A proline, the first of two in a row, marks a loop on the lamin tail domain (LTD) of human Lamin-B1, a protein of the nuclear lamina. Its ring offers a rigid, nonpolar surface, in a region that also holds short strands and positively charged side chains.

The target sequence is: VSISHSASATGNVCIEEIDVDGKFIRLKNTSEQDQPMGGWEMIRKIGDTSVSYKYTSRYVLKAGQTVTIWAANAGVTASPPTDLIWKNQNSWGTGEDVKVILKNSQGEEVAQRSTVF

The starting design is a helical minibinder of 67 residues: NSAEEEADARDPAFRQKAEAYSDMAKRMSTAELRAKWNKHRGDKDPLVVMYRREIEKVLERRRRAAQ

Computed backbone of the complex, before any changes:
């Protein structure tokens, strides 16, 4: 099975990985500056279905750090602030084309990543 | 701190996170919960403070059930 990826980012935060087993989505702050992410939204799209994950109002992704957003019941013990949990999804998607979009607090798309089978 | 806590309580995203960590904590062993609570001792990050509180709730419930 061949899998391809496409990714882009316009600011400090990129979508570094979409786990092929659907367990997590990982973001990275690729800059030397802390990035406040209050009001930011991460949207996962599969076909016509969209679900969203919203960052808490005072969340900050520190310079050079990653954050992993785990599906519910991924079998890991997640500790904040580096490991967050999306309660409403048991999987981020497996074996399907997945697109993830990151929007800042003003609703502007600042990063995206796609996995195509 | 109190004003920040009230702001967090009004944030629907923060409430969802609290629920997620509560659900996870209920599946963790008592030893694991104590270890995580202690590891994060003193961290003032709002999510970490919330996580420690959710751990405390589970540990208290287990303590009462053992009486």
């Amino acid at each position: 099975v061949s899998i391809s990826h496409s990714a882009s980012a316009t600011g400090n935060v990129c979508i570094e990985e979409i786990d092929v087993d659907g367990k997590f989505i990982r973001l990275k702050n690729t800059s030397e500056q802390d990035q406040p992410m209050g009001g930011w939204e991460m949207i996962r799209k599969i076909g016509d279905t969209s679900v969203s994950y919203k960052y808490t109002s005072r969340y900050v992704l520190k310079a050079g750090q990653t954050v992993t957003i785990w599906a519910a019941n991924a079998g890991v013990t997640a500790s904040p602030p580096t490991d967050l949990i999306w309660k409403n999804q048991n999987s981020w998607g497996t074996g399907e084309d997945v697109k993830v979009i990151l929007k800042n607090s003003q609703g502007e798309e600042v990063a995206q990543r796609s996995t195509v089978f | 701190n109190s004003a920040e806590e009230e702001a967090d309580a009004r944030d629907p995203a923060f409430r969802q996170k609290a629920e997620a960590y509560s659900d996870m904590a209920k599946r963790m062993s008592t030893a694991e919960l104590r270890a995580k609570w202690n590891k994060h001792r003193g961290d003032k990050d709002p999510l970490v403070v919330m996580y420690r509180r959710e751990i405390e709730k589970v540990l208290e419930r287990r303590r009462r059930a053992a009486q």

Every structure and outcome here is computed rather than measured, with binding judged by how well each predicted interface scores. That proline is target Pro80. Each variant is made from, and compared with, the best design so far, called the reference. The first reference is the starting design, which has no reliable placement on the target.

## Variant 1: K36H and H40Y

Together, K36H and H40Y in helix 3 leave predicted affinity about the same. A flexible, charged lysine becomes histidine, and a histidine becomes the larger tyrosine. Neither design docks convincingly, so there are no contacts to compare, and the mutations are dropped.

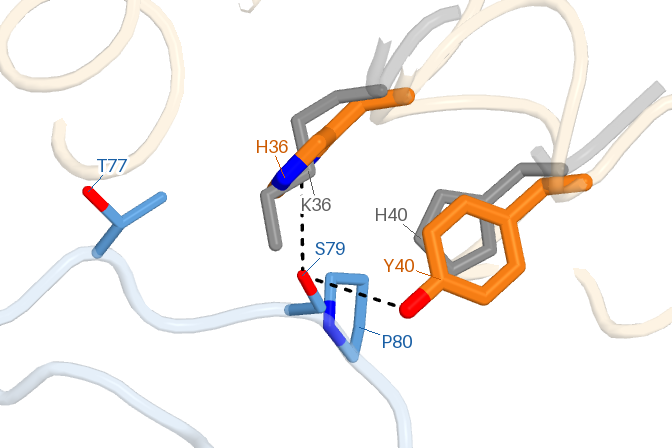
K36H and H40Y, with old side chains in gray, new ones in orange, and target Thr77, Ser79 and Pro80 in blue. Here and below, any dashes link polar atoms that lie close in one sampled model; the text counts only contacts that most of the models share.

## Variant 2: H40Y

On its own, H40Y is computed to be neutral. The binder's position remains uncertain, suggesting that a larger aromatic ring here is not enough to anchor it. The starting design stays the reference.

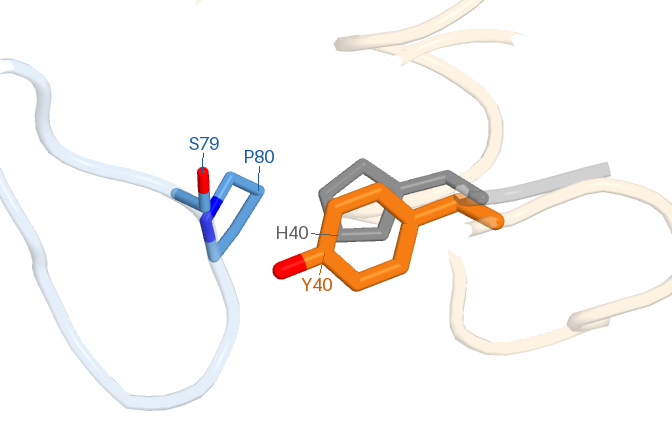
H40Y with target Ser79 and Pro80.

## Variant 3: E4D

E4D, in helix 1, makes little difference in silico. It keeps the negative charge while shortening the side chain by one carbon. The complex is still poorly defined, and Glu4 stays in the binder.

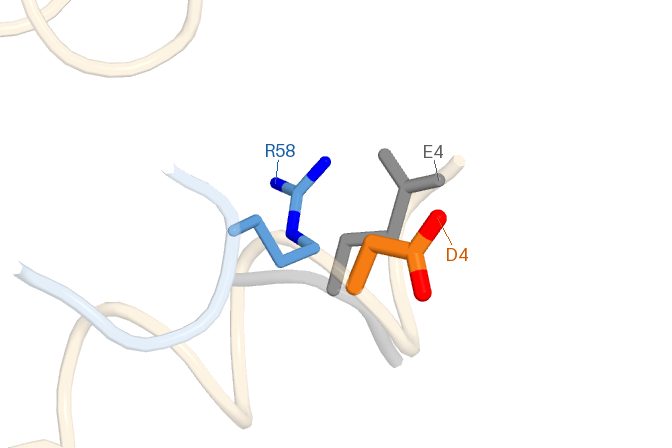
E4D with target Arg58.

## Variant 4: Y21H and M24Y

With Y21H and M24Y in helix 2, predicted affinity falls. One ring becomes smaller and more polar, while a pliable methionine becomes a bulky aromatic. Without trustworthy contacts, neither mutation can be singled out, and both are discarded.

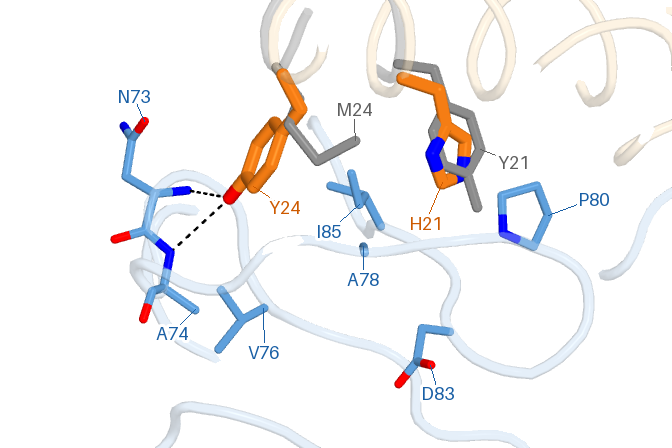
Y21H and M24Y with target residues including Ala78, Pro80, Asp83 and Ile85.

## Variant 5: M24L and Y51Q

Combining M24L in helix 2 with Y51Q in helix 4 gives a poorer predicted binder. Leucine is branched and less adaptable than methionine, and glutamine lacks tyrosine's flat ring. Either could matter, but the uncertain models cannot say which. The reference stands.

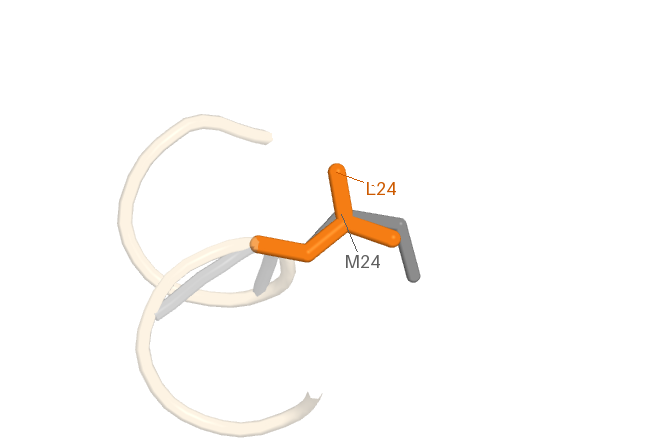
M24L, with the old binder laid onto the new pose and no target residue near enough to draw.

## Variant 6: K36Y

K36Y is computed to be unfavorable and is not kept. It removes a positive charge from helix 3, but histidine largely did so too in the neutral variant 1, so charge alone is a doubtful explanation. No dependable contacts settle the matter.

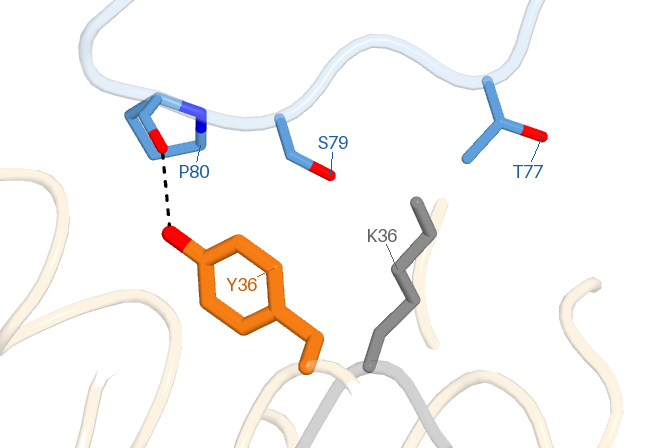
K36Y with target Thr77, Ser79 and Pro80.

## Variant 7: Q16S and A20D

The helix 2 pair Q16S and A20D slightly outperforms the reference in silico. The binder now takes a position clear enough to interpret: its Asp20 rests against target Lys87, which its Ser16 only grazes. An acid beside a lysine is plausible chemistry, although no salt bridge appears and neither mutation is tested alone. Both are carried forward in the new reference.

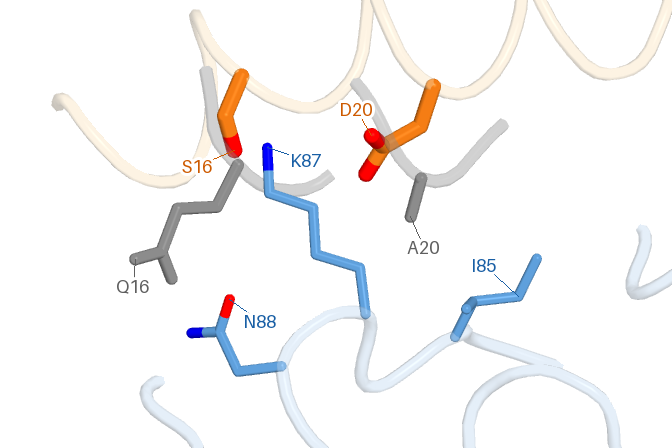
Q16S and A20D with target Ile85, Lys87 and Asn88.

## Variant 8: V48Q

The V48Q variant is expected to be a weaker binder. In the reference, Val48 on helix 4 sits against target Pro80 and Pro81; with glutamine, the docking becomes uncertain. A compact hydrocarbon probably suits these rings better than a longer side chain whose amide needs hydrogen-bond partners. Valine stays.

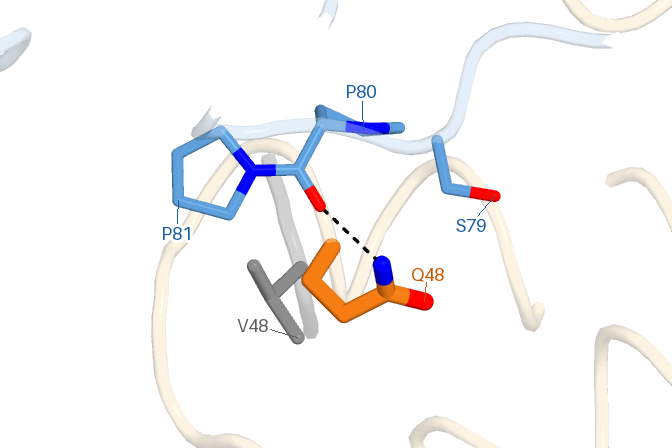
V48Q with target Ser79, Pro80 and Pro81.

## Variant 9: L47M

Predicted affinity falls slightly with L47M. Binder Leu47, also on helix 4, leans on target Pro80, whereas the methionine variant cannot be placed reliably. Both residues are hydrophobic, so the small penalty may reflect shape or methionine's greater flexibility. Leucine is retained.

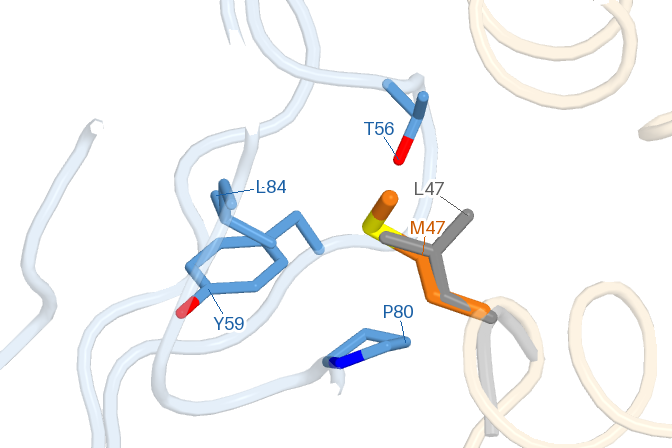
L47M with target Thr56, Tyr59, Pro80 and Leu84.

## Variant 10: F14S and P46E

F14S in helix 2 and P46E in helix 4 together underperform in silico. Binder Phe14 covers target Thr56 in the reference, and binder Pro46 lies against target Arg58. The variant has no well-defined binding position, even though glutamate could in principle pair with arginine. Lost packing at either site may be responsible, and neither mutation is kept.

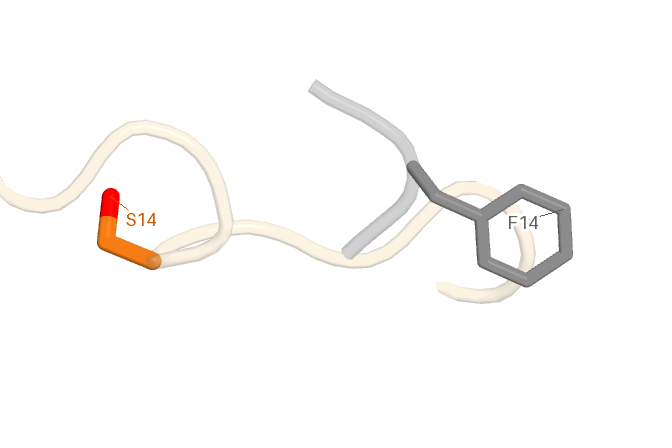
F14S, with the old binder superimposed on the new pose and no target residue close enough to show.

## Variant 11: K17Q

With K17Q in helix 2, predicted affinity rises sharply. Binder Lys17 hydrogen-bonds to the backbone of target Ile85, in a strand; Gln17 keeps that bond and also nestles against target Tyr53. Other contacts appear along the helix: binder Ala13 meets target Lys54, binder Asp20 meets target Ile85, and binder Tyr21 hydrogen-bonds to the backbone of target Asp83.

Glutamine can both donate and accept hydrogen bonds, and it costs less to bury than charged lysine. This may let the whole helix settle against the strands. The variant becomes the reference.

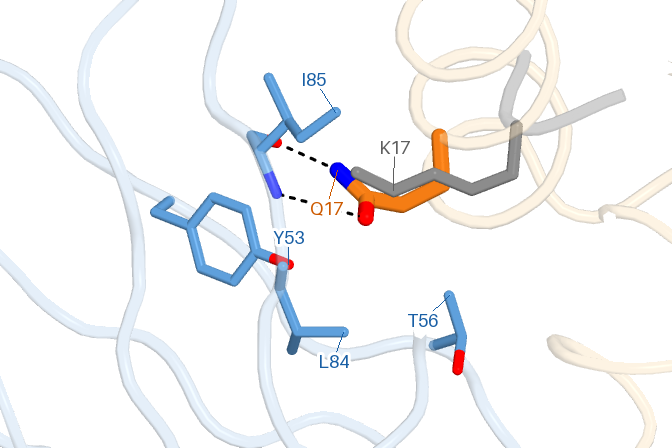
K17Q with target Tyr53, Thr56, Leu84 and Ile85.

## Variant 12: Y21V and P46W

Y21V with P46W is a far poorer predicted binder. In the reference, binder Tyr21 spans target Pro80 and Ile85 and bonds to the Asp83 backbone, while binder Pro46 touches target Arg58. After mutation, no credible docking remains. Valine lacks tyrosine's reach and hydroxyl, and tryptophan may crowd the arginine, but their effects cannot be separated. Both are rejected.

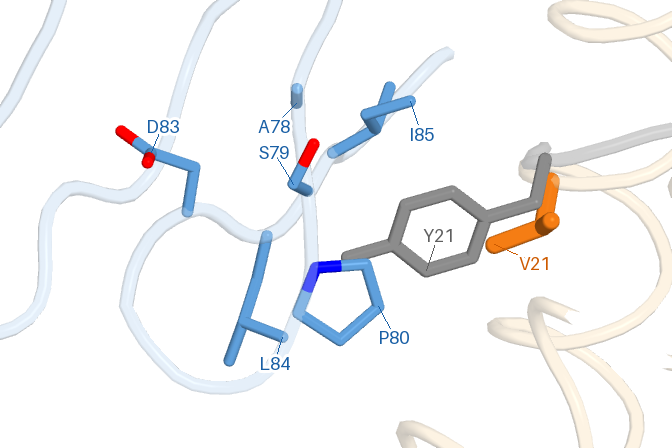
Y21V with target residues including Pro80, Asp83 and Ile85.

## Variant 13: S16Q and D20A

S16Q and D20A, which restore the starting residues, yield a better predicted binder. Binder Ser16 has no consistent contact, while Gln16 brushes target Lys87 and Asn88. Binder Ala20 keeps aspartate's contact with target Ile85 but leaves Lys87, which binder Glu19 now meets. Binder Tyr51 gains a hydrogen bond to target Ser79, although binder Gln17 loses its packing against target Tyr53.

This variant becomes the reference, undoing the pair that helped slightly in variant 7. The value of that pair seems to depend on the residue at binder position 17. With glutamine there, a small nonpolar alanine may suit target Ile85 better than an acid does, though the two reversions are not isolated.

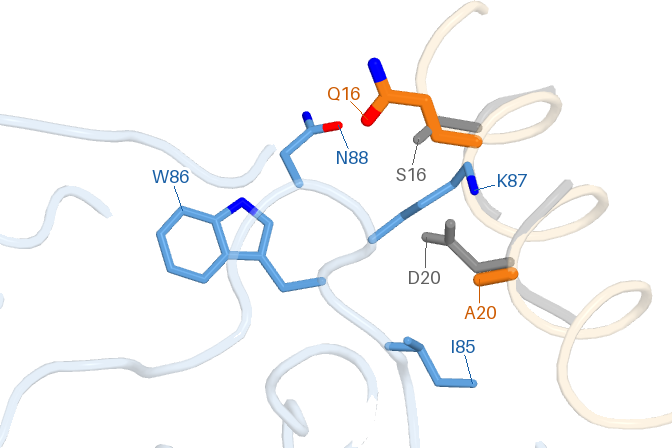
S16Q and D20A with target Ile85, Trp86, Lys87 and Asn88.

## Variant 14: E4D and R27K

Predicted affinity holds roughly level with E4D and R27K. Binder Asp4 preserves glutamate's packing and salt bridge with target Arg58. On helix 2, Lys27 hydrogen-bonds to target Asn73, which the arginine only skims. Elsewhere, binder Gln17 regains packing with target Tyr53, binder Glu19 forms a salt bridge with target Lys87, and binder Lys36 reaches target Thr77.

Added contacts need not improve a prediction, perhaps because surface polar pairs compete with water. The reference is unchanged.

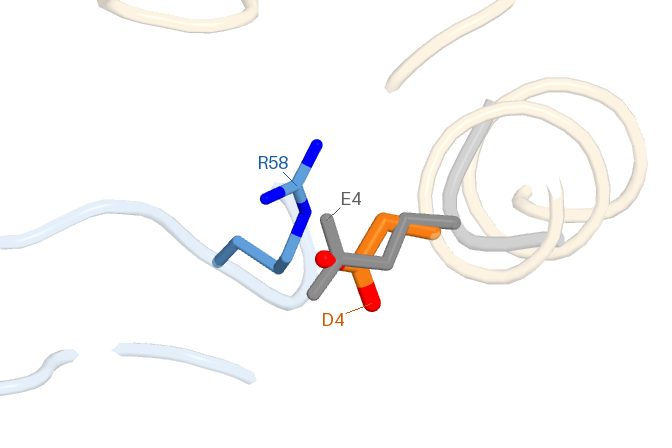
E4D shown with target Arg58.

## Variant 15: Y21N

Y21N is computed to be unfavorable. Binder Asn21 makes only glancing contact with target Ala78 and Pro80, giving up tyrosine's packing against Pro80 and Ile85 and its bond to the Asp83 backbone. Binder Ala13, Val48 and Tyr51 also lose interactions with target Lys54, Pro80 and Ser79, respectively. New interactions of binder Gln16 and Glu19 with target Lys87, and of binder Gln17 with target Leu84, do not compensate.

This single mutation isolates position 21, suggesting that the long aromatic side chain helps seat both helices 2 and 4. That reading also fits the variants containing histidine or valine here. Tyrosine stays.

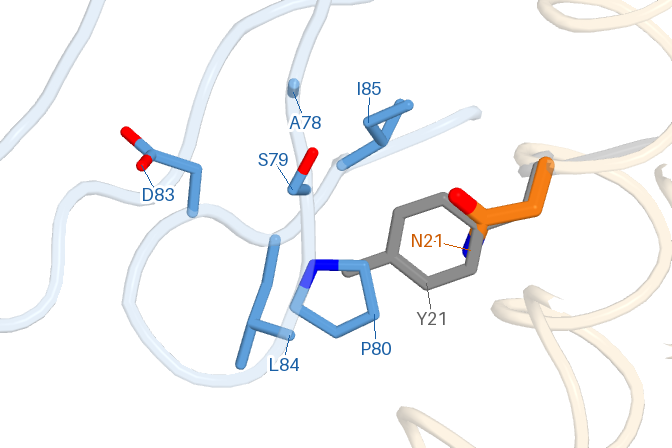
Y21N with target residues including Ala78, Pro80, Asp83 and Ile85.

## The resulting design

The best design overall is variant 13: NSAEEEADARDPAFRQQAEAYSDMAKRMSTAELRAKWNKHRGDKDPLVVMYRREIEKVLERRRRAAQ

It differs from the start only by K17Q, yet it is expected to be a far stronger binder, and its interface is modelled with confidence.

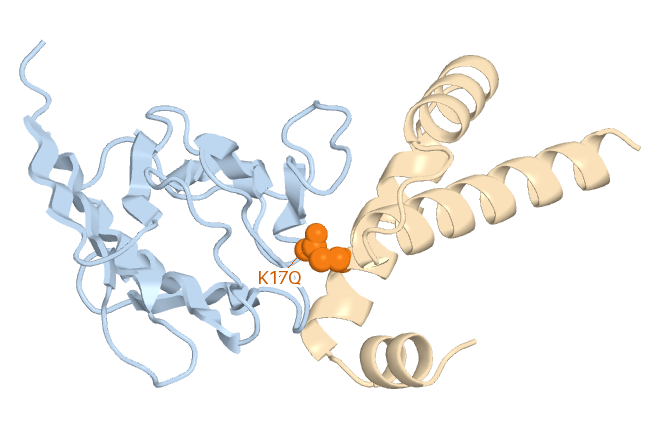
The final complex, with the target in pale blue, the binder in pale orange and the K17Q side chain as orange spheres.

## What this target wants

The predictions favor a helix laid against the target's strands, with glutamine rather than lysine at binder position 17. In the final model, Gln17 hydrogen-bonds to target Tyr53 and the Ile85 backbone. They also favor tyrosine at position 21, its ring against target Pro80 and Ile85 and its hydroxyl reaching the Asp83 backbone. In this setting, binder Gln16 with a small Ala20 is preferred to serine with aspartate.

Around target Pro80, the models favor branched hydrophobic side chains, binder Leu47 and Val48, joined by Tyr51, which also bonds to target Ser79. Further packing runs from binder Phe14 to target Thr56, binder Pro46 to target Arg58, and binder Met24 and Met28 to target Thr77. Acids complement the polar rim: binder Glu4 and Asp8 pair with target Arg58, binder Asp23 pairs with target Lys87, and binder Asp11 bonds to target Ser57. The individual worth of Tyr51 and of these outer contacts is not established.

The predictions argue against a lysine at binder position 17, a smaller side chain at 21, a polar amide at 48 and, mildly, methionine at 47. Replacing binder Phe14, Met24, Pro46 or Tyr51 also calls for caution, though that evidence comes only from paired mutations.